# Mutations in an antibody Fv directed at putative regulatory protein HPQ03_16430

The binder covers a mixed surface of putative regulatory protein HPQ03_16430. Strands contribute small and branched hydrophobic side chains, helices add both nonpolar and charged groups, and loops supply further polar residues.

Target sequence: MEQNLLSIGFGSTVVADRVVAIVSPNSAPMKRLKDEAKKDKRLIDATHGRRTRAIIIMDSNHIVLSAIQAETVSQRYSTL

Starting Fv: VH: QVQLQESGPGLVKPSQTLSLTCSFSGFPFSSRGMAVGWIRQPSGKGLEWLAYISSKDEKNYNPSLKSRLTISKDTSKNQVSLKITSVTAADTAVYFCARIDFRRAGYWGQGTLVTVSS VL: DIQMTQSTSSLSASVGDRVTITCRASQRIFYRVAWYQQKPGKAVKLLIYYSFLLQSGVPSRFSGSGSGTDYTLTISSLQQEDFATYFCQQSRSFPWTFGQGTKLEIK

A model of the two together, with the target as the first chain:
Amino acid sequence: MEQNLLSIGFGSTVVADRVVAIVSPNSAPMKRLKDEAKKDKRLIDATHGRRTRAIIIMDSNHIVLSAIQAETVSQRYSTL
Amino acid sequence: QVQLQESGPGLVKPSQTLSLTCSFSGFPFSSRGMAVGWIRQPSGKGLEWLAYISSKDEKNYNPSLKSRLTISKDTSKNQVSLKITSVTAADTAVYFCARIDFRRAGYWGQGTLVTVSS
Amino acid sequence: DIQMTQSTSSLSASVGDRVTITCRASQRIFYRVAWYQQKPGKAVKLLIYYSFLLQSGVPSRFSGSGSGTDYTLTISSLQQEDFATYFCQQSRSFPWTFGQGTKLEIK
């Protein structure tokens, strides 16, 4: 059970088996994706007010924002 | 280096059972979220997913072929097998196995041709 | 089943051209599109997933875009090795269905 959880900072976790992608927020398509998710109430902000450093795309169509760098989140995922 | 390799009979007579084996290497078939499955392509036609099996032994079958398919794995041999019963000429195709990464085929074998003919 | 339609079955282009291949889903699929390259005698290669994410090891001249039901694969400057057949696939619901393919041929 604990092996299924991916840490994304500030005590927040996501179910690793439900992650579709872990990406950097730095592109125009990712900005559009965030805006669409916010309008549809599918945006989950786990940054605790810090700058977004990663976007985690879930198979439920939720978009999760993390203040942990995408490379770091990806490395955590690969070691589960 | 992820590698997958299909093996099959080449030629099968109508009404018989087609058996295919996928042998793979370069990844442990125990990793979370990992699955291996089968895709086919009839000559000059499109691709069609048939079935897949996860590392947790969860099996998923294309409903259009539902009662004719059986997928299984042998974790100790790094093999996944597919059986298709009661074959007809419509089952003539190149058959691919693939490693599935979240609902898409991240790595494919080269394919093996199976011909169903009298 | 969700149907994927590639209305263009064959496309002629020259080295250096910008090429766009389109794919339409029968319903909204929320970026759950993958693009594959198939060459005779070679293993099929995943290029793009989640509509716009580039698979590791794929040249940056490949890109993807789209939303809703309409998705595209773009090759920004066509190379000799890019002549192949390209398939889209929806990954929203099993069976994960493919478009019919678009063959990219040298002009």

All structures and binding effects described here are computed estimates, and experiments would be needed to confirm them. Binder residues carry the prefix H: (heavy chain) or L: (light chain), and target residues have none. Numbering runs sequentially along each chain and follows no antibody scheme. Each variant is compared with the template, the best design up to that point.

## Variant 1: H:R32N + L:F30K

H:R32N + L:F30K is computed to be unfavorable. In the template, H:Arg32 of CDR-H1 hydrogen-bonds to Asn4 and lies against Asp17, while L:Phe30 of CDR-L1 rests on Asn61. The variant cannot be placed reliably on the target, so its contacts are unknown and neither mutation can be singled out.

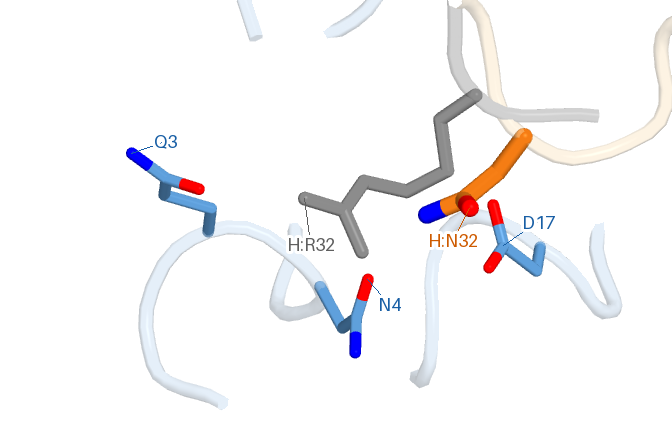
H:R32N is overlaid on the template's pose, with the old side chain gray, the new one orange, and target residues Gln3, Asn4 and Asp17 blue. Only one of the repeated predictions is pictured each time, with dashes for its possible hydrogen bonds; a bond that most other predictions lack is treated as absent in the text.

## Variant 2: H:R32P + L:R32Q

H:R32P + L:R32Q is computed to be favorable and becomes the template. H:Pro32 trades the arginine's contacts for packing against Leu80, a nonpolar partner suited to its ring. L:Gln32 in CDR-L1 keeps a hydrogen bond to the Asp59 backbone but gives up those to Asn61 and the Met58 backbone. Elsewhere, H:Lys56 bonds to Asn4 and H:Phe102 reaches Ile22, although H:Glu58 approaches the like-charged Asp17. The new contacts may outweigh the lost bonds, but the contribution of each mutation is unresolved.

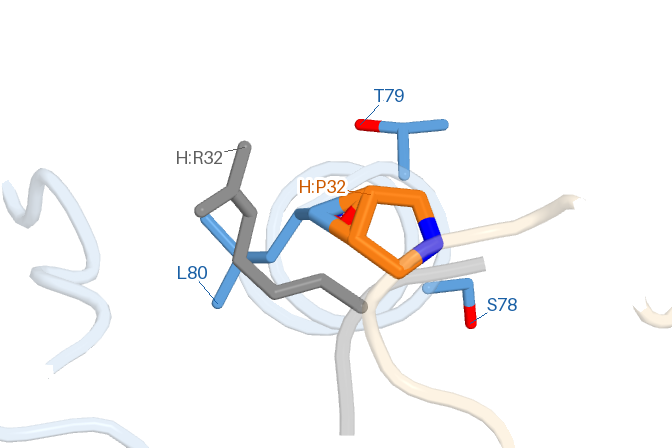
H:R32P is shown near Ser78, Thr79 and Leu80, with the old binder overlaid on the new pose.

## Variant 3: H:R104Y

The effect of H:R104Y is computed to be unfavorable. H:Arg104 in CDR-H3 donates a hydrogen bond to the backbone of the strand residue Val20. A rigid ring may fit poorly where the flexible arginine lies, though no dependable pose is available to show this.

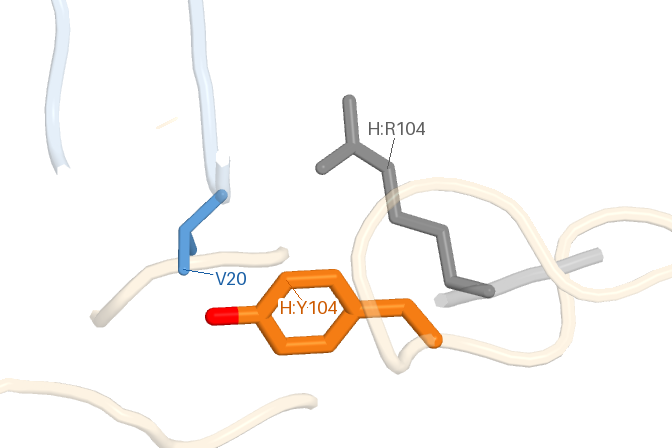
H:R104Y is shown beside Val20.

## Variant 4: L:Y49Q + L:F52I

Together, L:Y49Q + L:F52I are computed to be unfavorable. The framework residue L:Tyr49 only grazes Ala21 and Val23, whereas L:Phe52 in CDR-L2 covers the helical Pro29 and Met30. Losing aromatic surface over this nonpolar patch is a plausible cost, but the variant's binding geometry is uncertain.

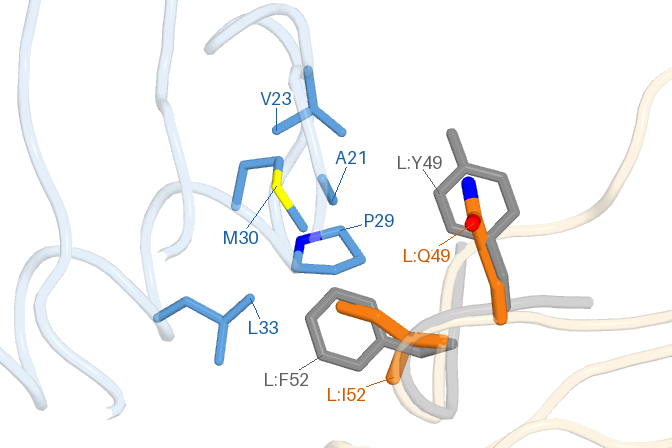
L:Y49Q + L:F52I appear with Ala21, Val23, Pro29, Met30 and Leu33.

## Variant 5: H:V36I + L:R92N

H:V36I + L:R92N is computed to be neutral, and the template stands. Neither valine nor isoleucine at H:36 in CDR-H1 makes a lasting target contact. In CDR-L3, the shorter L:Asn92 loses the arginine's hydrogen bond to the Asp59 backbone. H:Pro32 gains Ala16, while H:Lys56 loses its bond to Asn4 and H:Phe102 leaves Ile22. These losses appear to be minor or compensated.

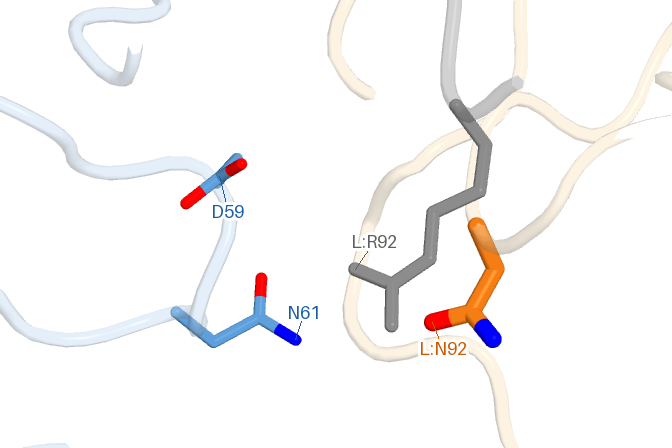
L:R92N is shown with Asp59 and Asn61.

## Variant 6: H:G33M + H:M34F + H:F102G + L:F52E

The combination H:G33M + H:M34F + H:F102G + L:F52E is computed to be strongly unfavorable. Glycine removes the CDR-H3 side chain that packs against Val19, Val20, Ile22 and Tyr77, and glutamate puts a charge where L:Phe52 meets Pro29 and Met30. Methionine adds bulk where H:Gly33 skims Tyr77 and Leu80, while H:Met34 has no stable contact to lose. Several of these changes could be costly, and the variant has no reliable pose.

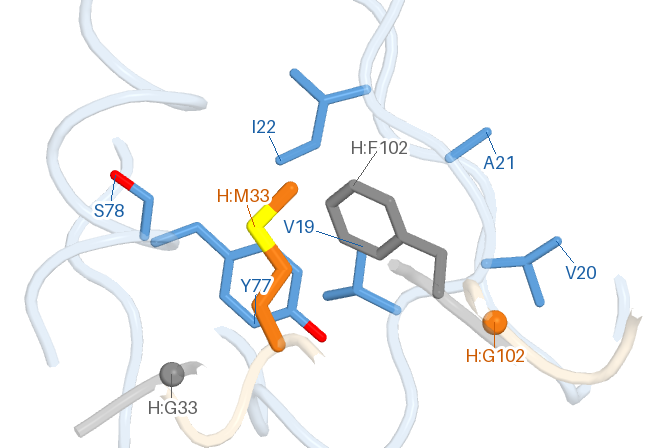
H:G33M + H:F102G appear with Val19, Val20, Ala21, Ile22, Tyr77 and Ser78.

## Variant 7: H:F102M

On its own, H:F102M is computed to be favorable, and it is carried forward. Methionine keeps the packing against Val19, Val20, Ile22 and Tyr77 and adds Ala21. Its flexible chain probably follows this hydrophobic surface more closely than a flat ring does. L:Arg92 also gains a hydrogen bond to Asn61.

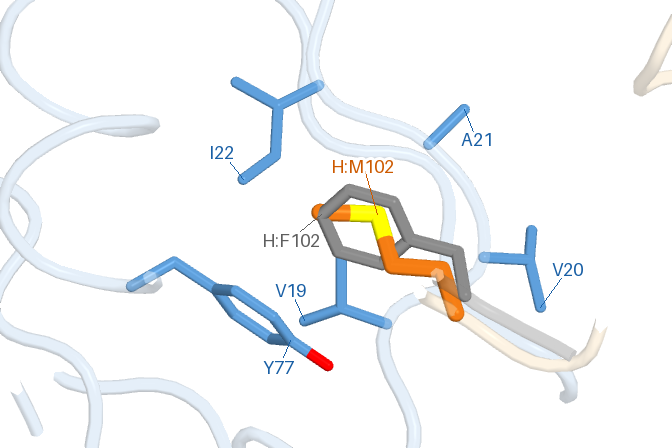
H:F102M is shown with Val19, Val20, Ala21, Ile22 and Tyr77.

## Variant 8: H:R103K

H:R103K is computed to be favorable and enters the template. H:Arg103 in CDR-H3 packs against Asp59 and forms a salt bridge with it, but also lies close to the positive Arg18. Lysine preserves the Asp59 interactions without that close approach, which suggests relief of charge repulsion.

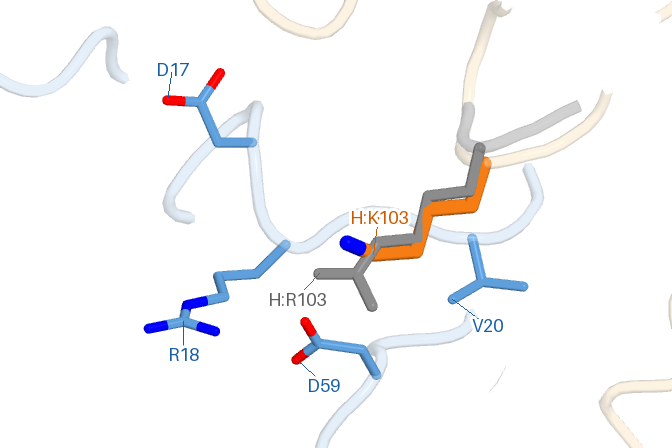
H:R103K is shown among Asp17, Arg18, Val20 and Asp59.

## Variant 9: H:R104Y

In the current template, H:R104Y is computed to be strongly unfavorable. Tyrosine loses the arginine's hydrogen bond to the Val20 backbone and makes only glancing contact with that residue. The ring seems to add bulk without useful packing.

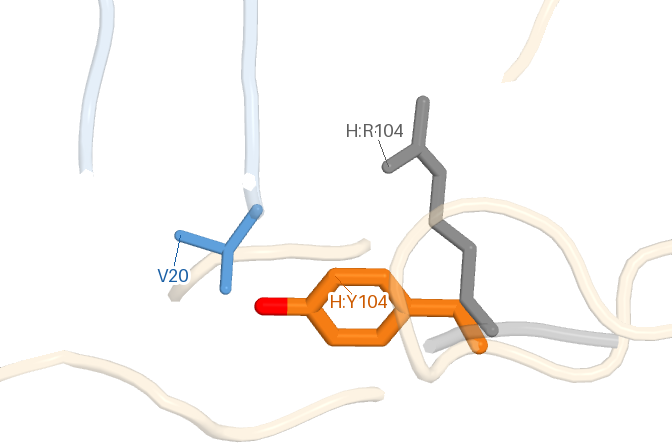
H:R104Y is drawn next to Val20.

## Variant 10: H:K56N + H:M102L + H:K103R + L:Q32F

H:K56N + H:M102L + H:K103R + L:Q32F is computed to be markedly unfavorable. The branched H:Leu102 retains Val19, Val20 and Tyr77 but loses Ala21 and Ile22. H:Arg103 keeps the Asp59 salt bridge, yet reverses a mutation that is favorable alone. Both changes may contribute to the decline.

The other positions gain contacts. H:Asn56 in CDR-H2 exchanges a light touch on Asn4 for a bond to the Glu2 backbone, and L:Phe32 packs against Val20, Asp59 and Asn61 where glutamine makes little contact. Nearby, L:Tyr50 leaves Val20 and replaces L:Arg92 as a hydrogen-bond partner of Asn61.

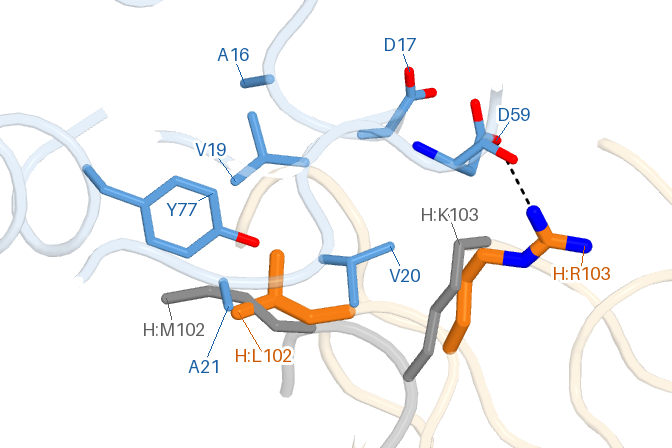
H:M102L + H:K103R appear with Val19, Val20, Ala21, Asp59 and Tyr77.

## Variant 11: L:F30Y + L:R92K

The pair L:F30Y + L:R92K is computed to be neutral and is not retained. Tyrosine rests on Asn61 as phenylalanine does, while L:Lys92 loses the hydrogen bonds to Asn61 and the Asp59 backbone. H:Asp101 gains a bond to Tyr77, and L:Tyr50 leaves Val20. As in variant 5, the bonds of L:Arg92 appear dispensable.

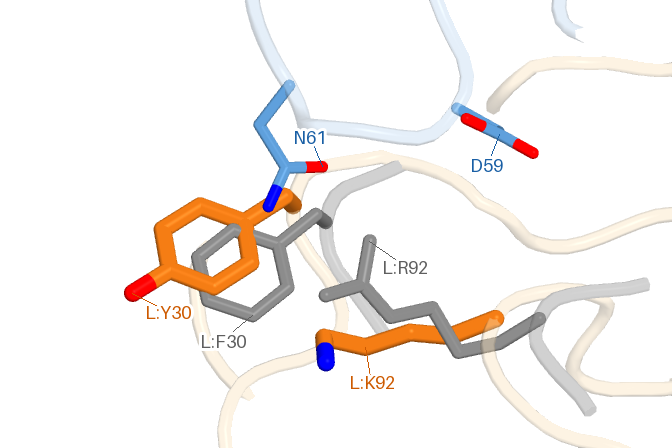
L:F30Y + L:R92K are shown with Asp59 and Asn61.

## Variant 12: L:F30H

L:F30H is computed to make little difference, leaving the template unchanged. Histidine maintains the packing against Asn61 and adds a hydrogen bond to it. Such a bond may only repay the cost of displacing water from the polar groups.

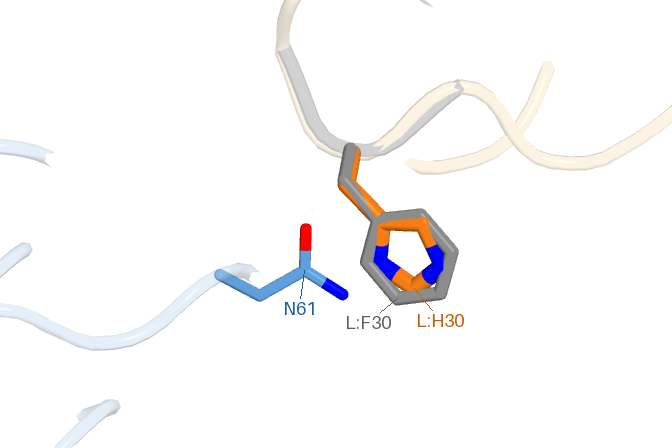
L:F30H is shown beside Asn61.

## Variant 13: H:R104F

H:R104F is computed to be strongly unfavorable. The phenylalanine side chain cannot donate a hydrogen bond to the Val20 backbone, and the complex has no well-defined pose. Taken with the tyrosine variants, the result suggests that aromatic rings suit this position poorly.

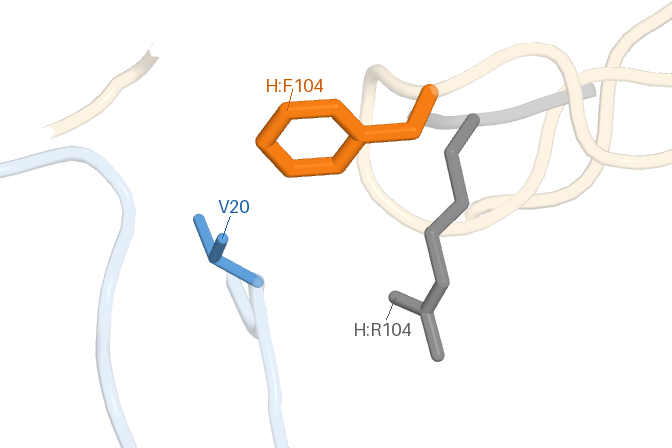
H:R104F is shown with Val20.

## Variant 14: L:F30G + L:L53F

L:F30G + L:L53F is computed to be neutral and is set aside. L:Gly30 replaces ring packing on Asn61 with a hydrogen bond from its own backbone. In CDR-L2, L:Phe53 extends the leucine's Val23 contact to Ala21, Ser27, Met30 and Ile57. Its neighbors rearrange: L:Phe52 moves from Met30 to Leu33, and L:Tyr50 leaves Leu33 and bonds to Asn61 in place of L:Arg92. The larger ring may therefore mostly redistribute packing.

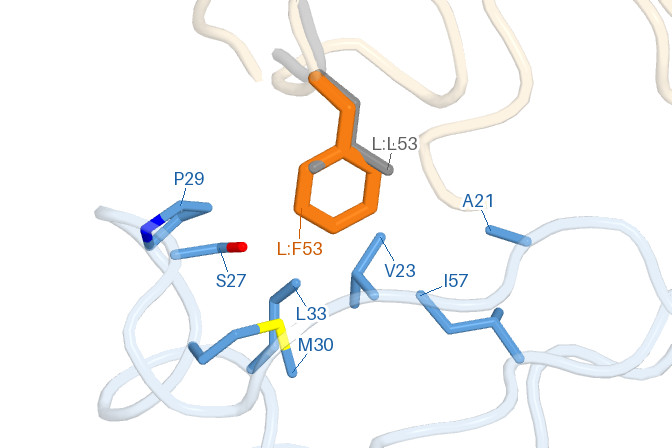
L:L53F is shown with Ala21, Val23, Ser27, Met30, Leu33 and Ile57.

## Variant 15: H:D101H

The single mutation H:D101H is computed to be favorable and is kept. Aspartate at this CDR-H3 position has no persistent target contact, whereas histidine hydrogen-bonds to the helical Tyr77. H:Pro32 also gains packing on Tyr77, H:Lys56 forms a salt bridge with Asp17, and H:Lys103 reaches Val20. These gains apparently outweigh the lost contacts of H:Met102 with Ile22, L:Tyr50 with Val20 and L:Arg92 with the Asp59 backbone.

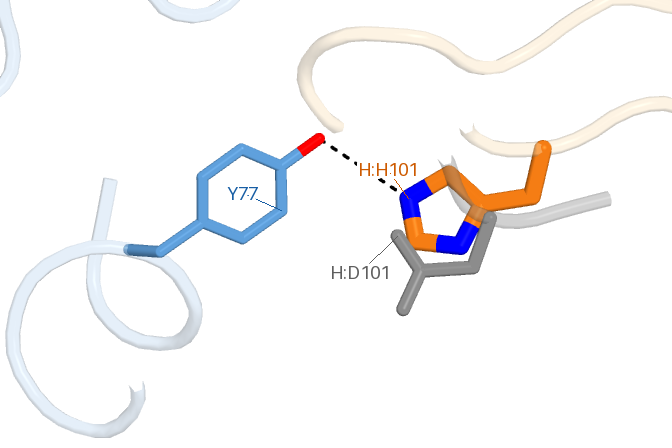
H:D101H is shown next to Tyr77.

## Variant 16: H:M102V + H:R104V + L:F30E + L:Y50M

As a group, H:M102V + H:R104V + L:F30E + L:Y50M is computed to be favorable and becomes the template. H:Val102 keeps Val20 but exchanges Val19 and Tyr77 for Arg18 and Asp59. H:Val104 loses the bond to the Val20 backbone, so the aromatic substitutions there may suffer more from their bulk than from that loss. L:Glu30 swaps packing on Asn61 for a bond through its own backbone and lies near the like-charged Asp40. L:Met50 in CDR-L2 retains Ile57 but gives up Leu33 and the bond to Asn61.

Elsewhere, L:Phe52 picks up Leu33, H:His101 packs against Tyr77, and H:Lys103 trades its salt bridge for a bond to the Asp59 backbone. These mixed changes do not clearly explain the gain, and no single mutation can be credited.

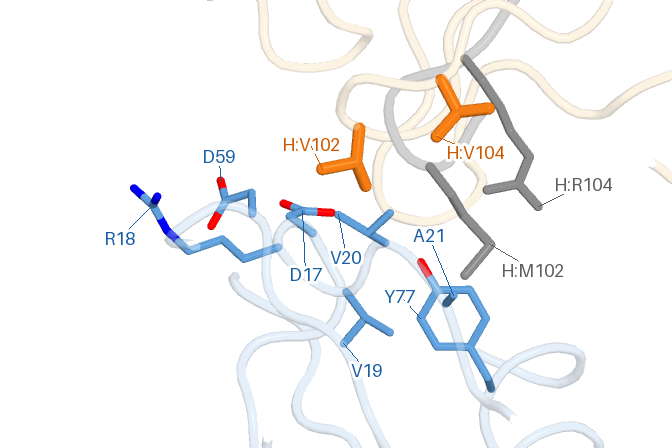
H:M102V + H:R104V appear with Arg18, Val19, Val20, Asp59 and Tyr77.

## Variant 17: H:G33R

H:G33R is computed to be strongly unfavorable and is not adopted. H:Gly33 in CDR-H1 hydrogen-bonds to Asp17 through its backbone. Arginine instead forms a salt bridge with Asp17, packs against Tyr77 and bonds to the Leu80 backbone. The adjacent H:Pro32, however, shifts onto Asp17 and loses Ala16 along with its packing and backbone bond to Tyr77. The large side chain probably displaces a well-seated loop.

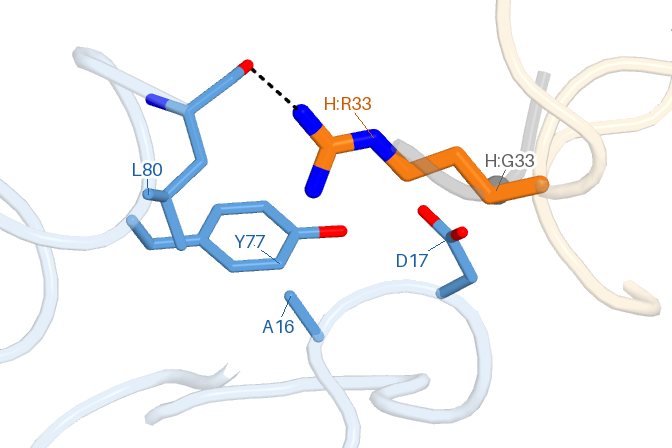
H:G33R is shown with Ala16, Asp17, Tyr77 and Leu80.

## Final design

Variant 16 is the best design overall, and its predicted binding is far more favorable than that of the starting Fv. It carries H:R32P + H:D101H + H:F102V + H:R103K + H:R104V + L:F30E + L:R32Q + L:Y50M, and its interface is modelled with confidence.

Final Fv: VH: QVQLQESGPGLVKPSQTLSLTCSFSGFPFSSPGMAVGWIRQPSGKGLEWLAYISSKDEKNYNPSLKSRLTISKDTSKNQVSLKITSVTAADTAVYFCARIHVKVAGYWGQGTLVTVSS VL: DIQMTQSTSSLSASVGDRVTITCRASQRIEYQVAWYQQKPGKAVKLLIYMSFLLQSGVPSRFSGSGSGTDYTLTISSLQQEDFATYFCQQSRSFPWTFGQGTKLEIK

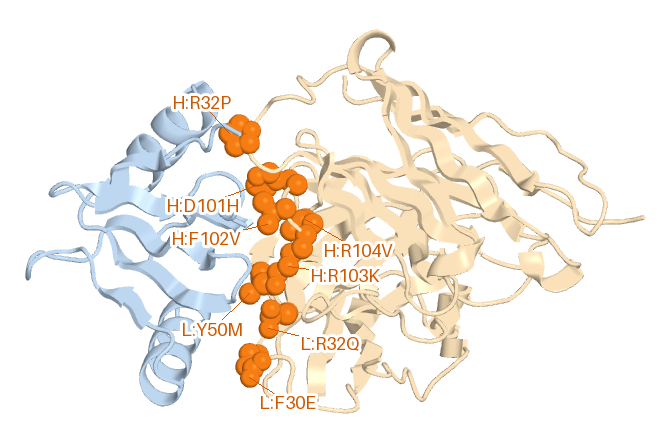
The final complex is shown with the target pale blue, the binder pale orange, and side chains that differ from the start as orange spheres.

## What the target favors in a binder

In CDR-H3, the predictions favor histidine at H:101 against Tyr77, a nonpolar side chain at H:102 over Val20, and lysine over arginine at H:103, where Asp59 and Arg18 are both close. Methionine at H:102 is supported on its own, and valine only in combination. H:104 accommodates arginine or, alongside other mutations, valine.

Around this loop, the preferred design places H:Pro32 against Ala16, Tyr77 and Leu80, and meets Asp17 with the H:Gly33 backbone and the positive H:Lys56. Hydrophobic side chains at L:50, L:52 and L:53 cover Ile57, Pro29, Met30, Leu33 and Val23, and L:Gln32 rests on Asn61. L:Tyr31 bonds to Glu36 and L:Arg28 pairs with Asp40, although neither is tested by mutation. L:30 and L:92 tolerate several substitutions.

The predictions disfavor aromatic rings at H:104 and arginine at H:33. Less directly, they argue against removing the H:102 side chain or replacing the L:Phe52 ring. Added contacts are not enough to improve predicted binding, particularly when they displace those of neighboring residues.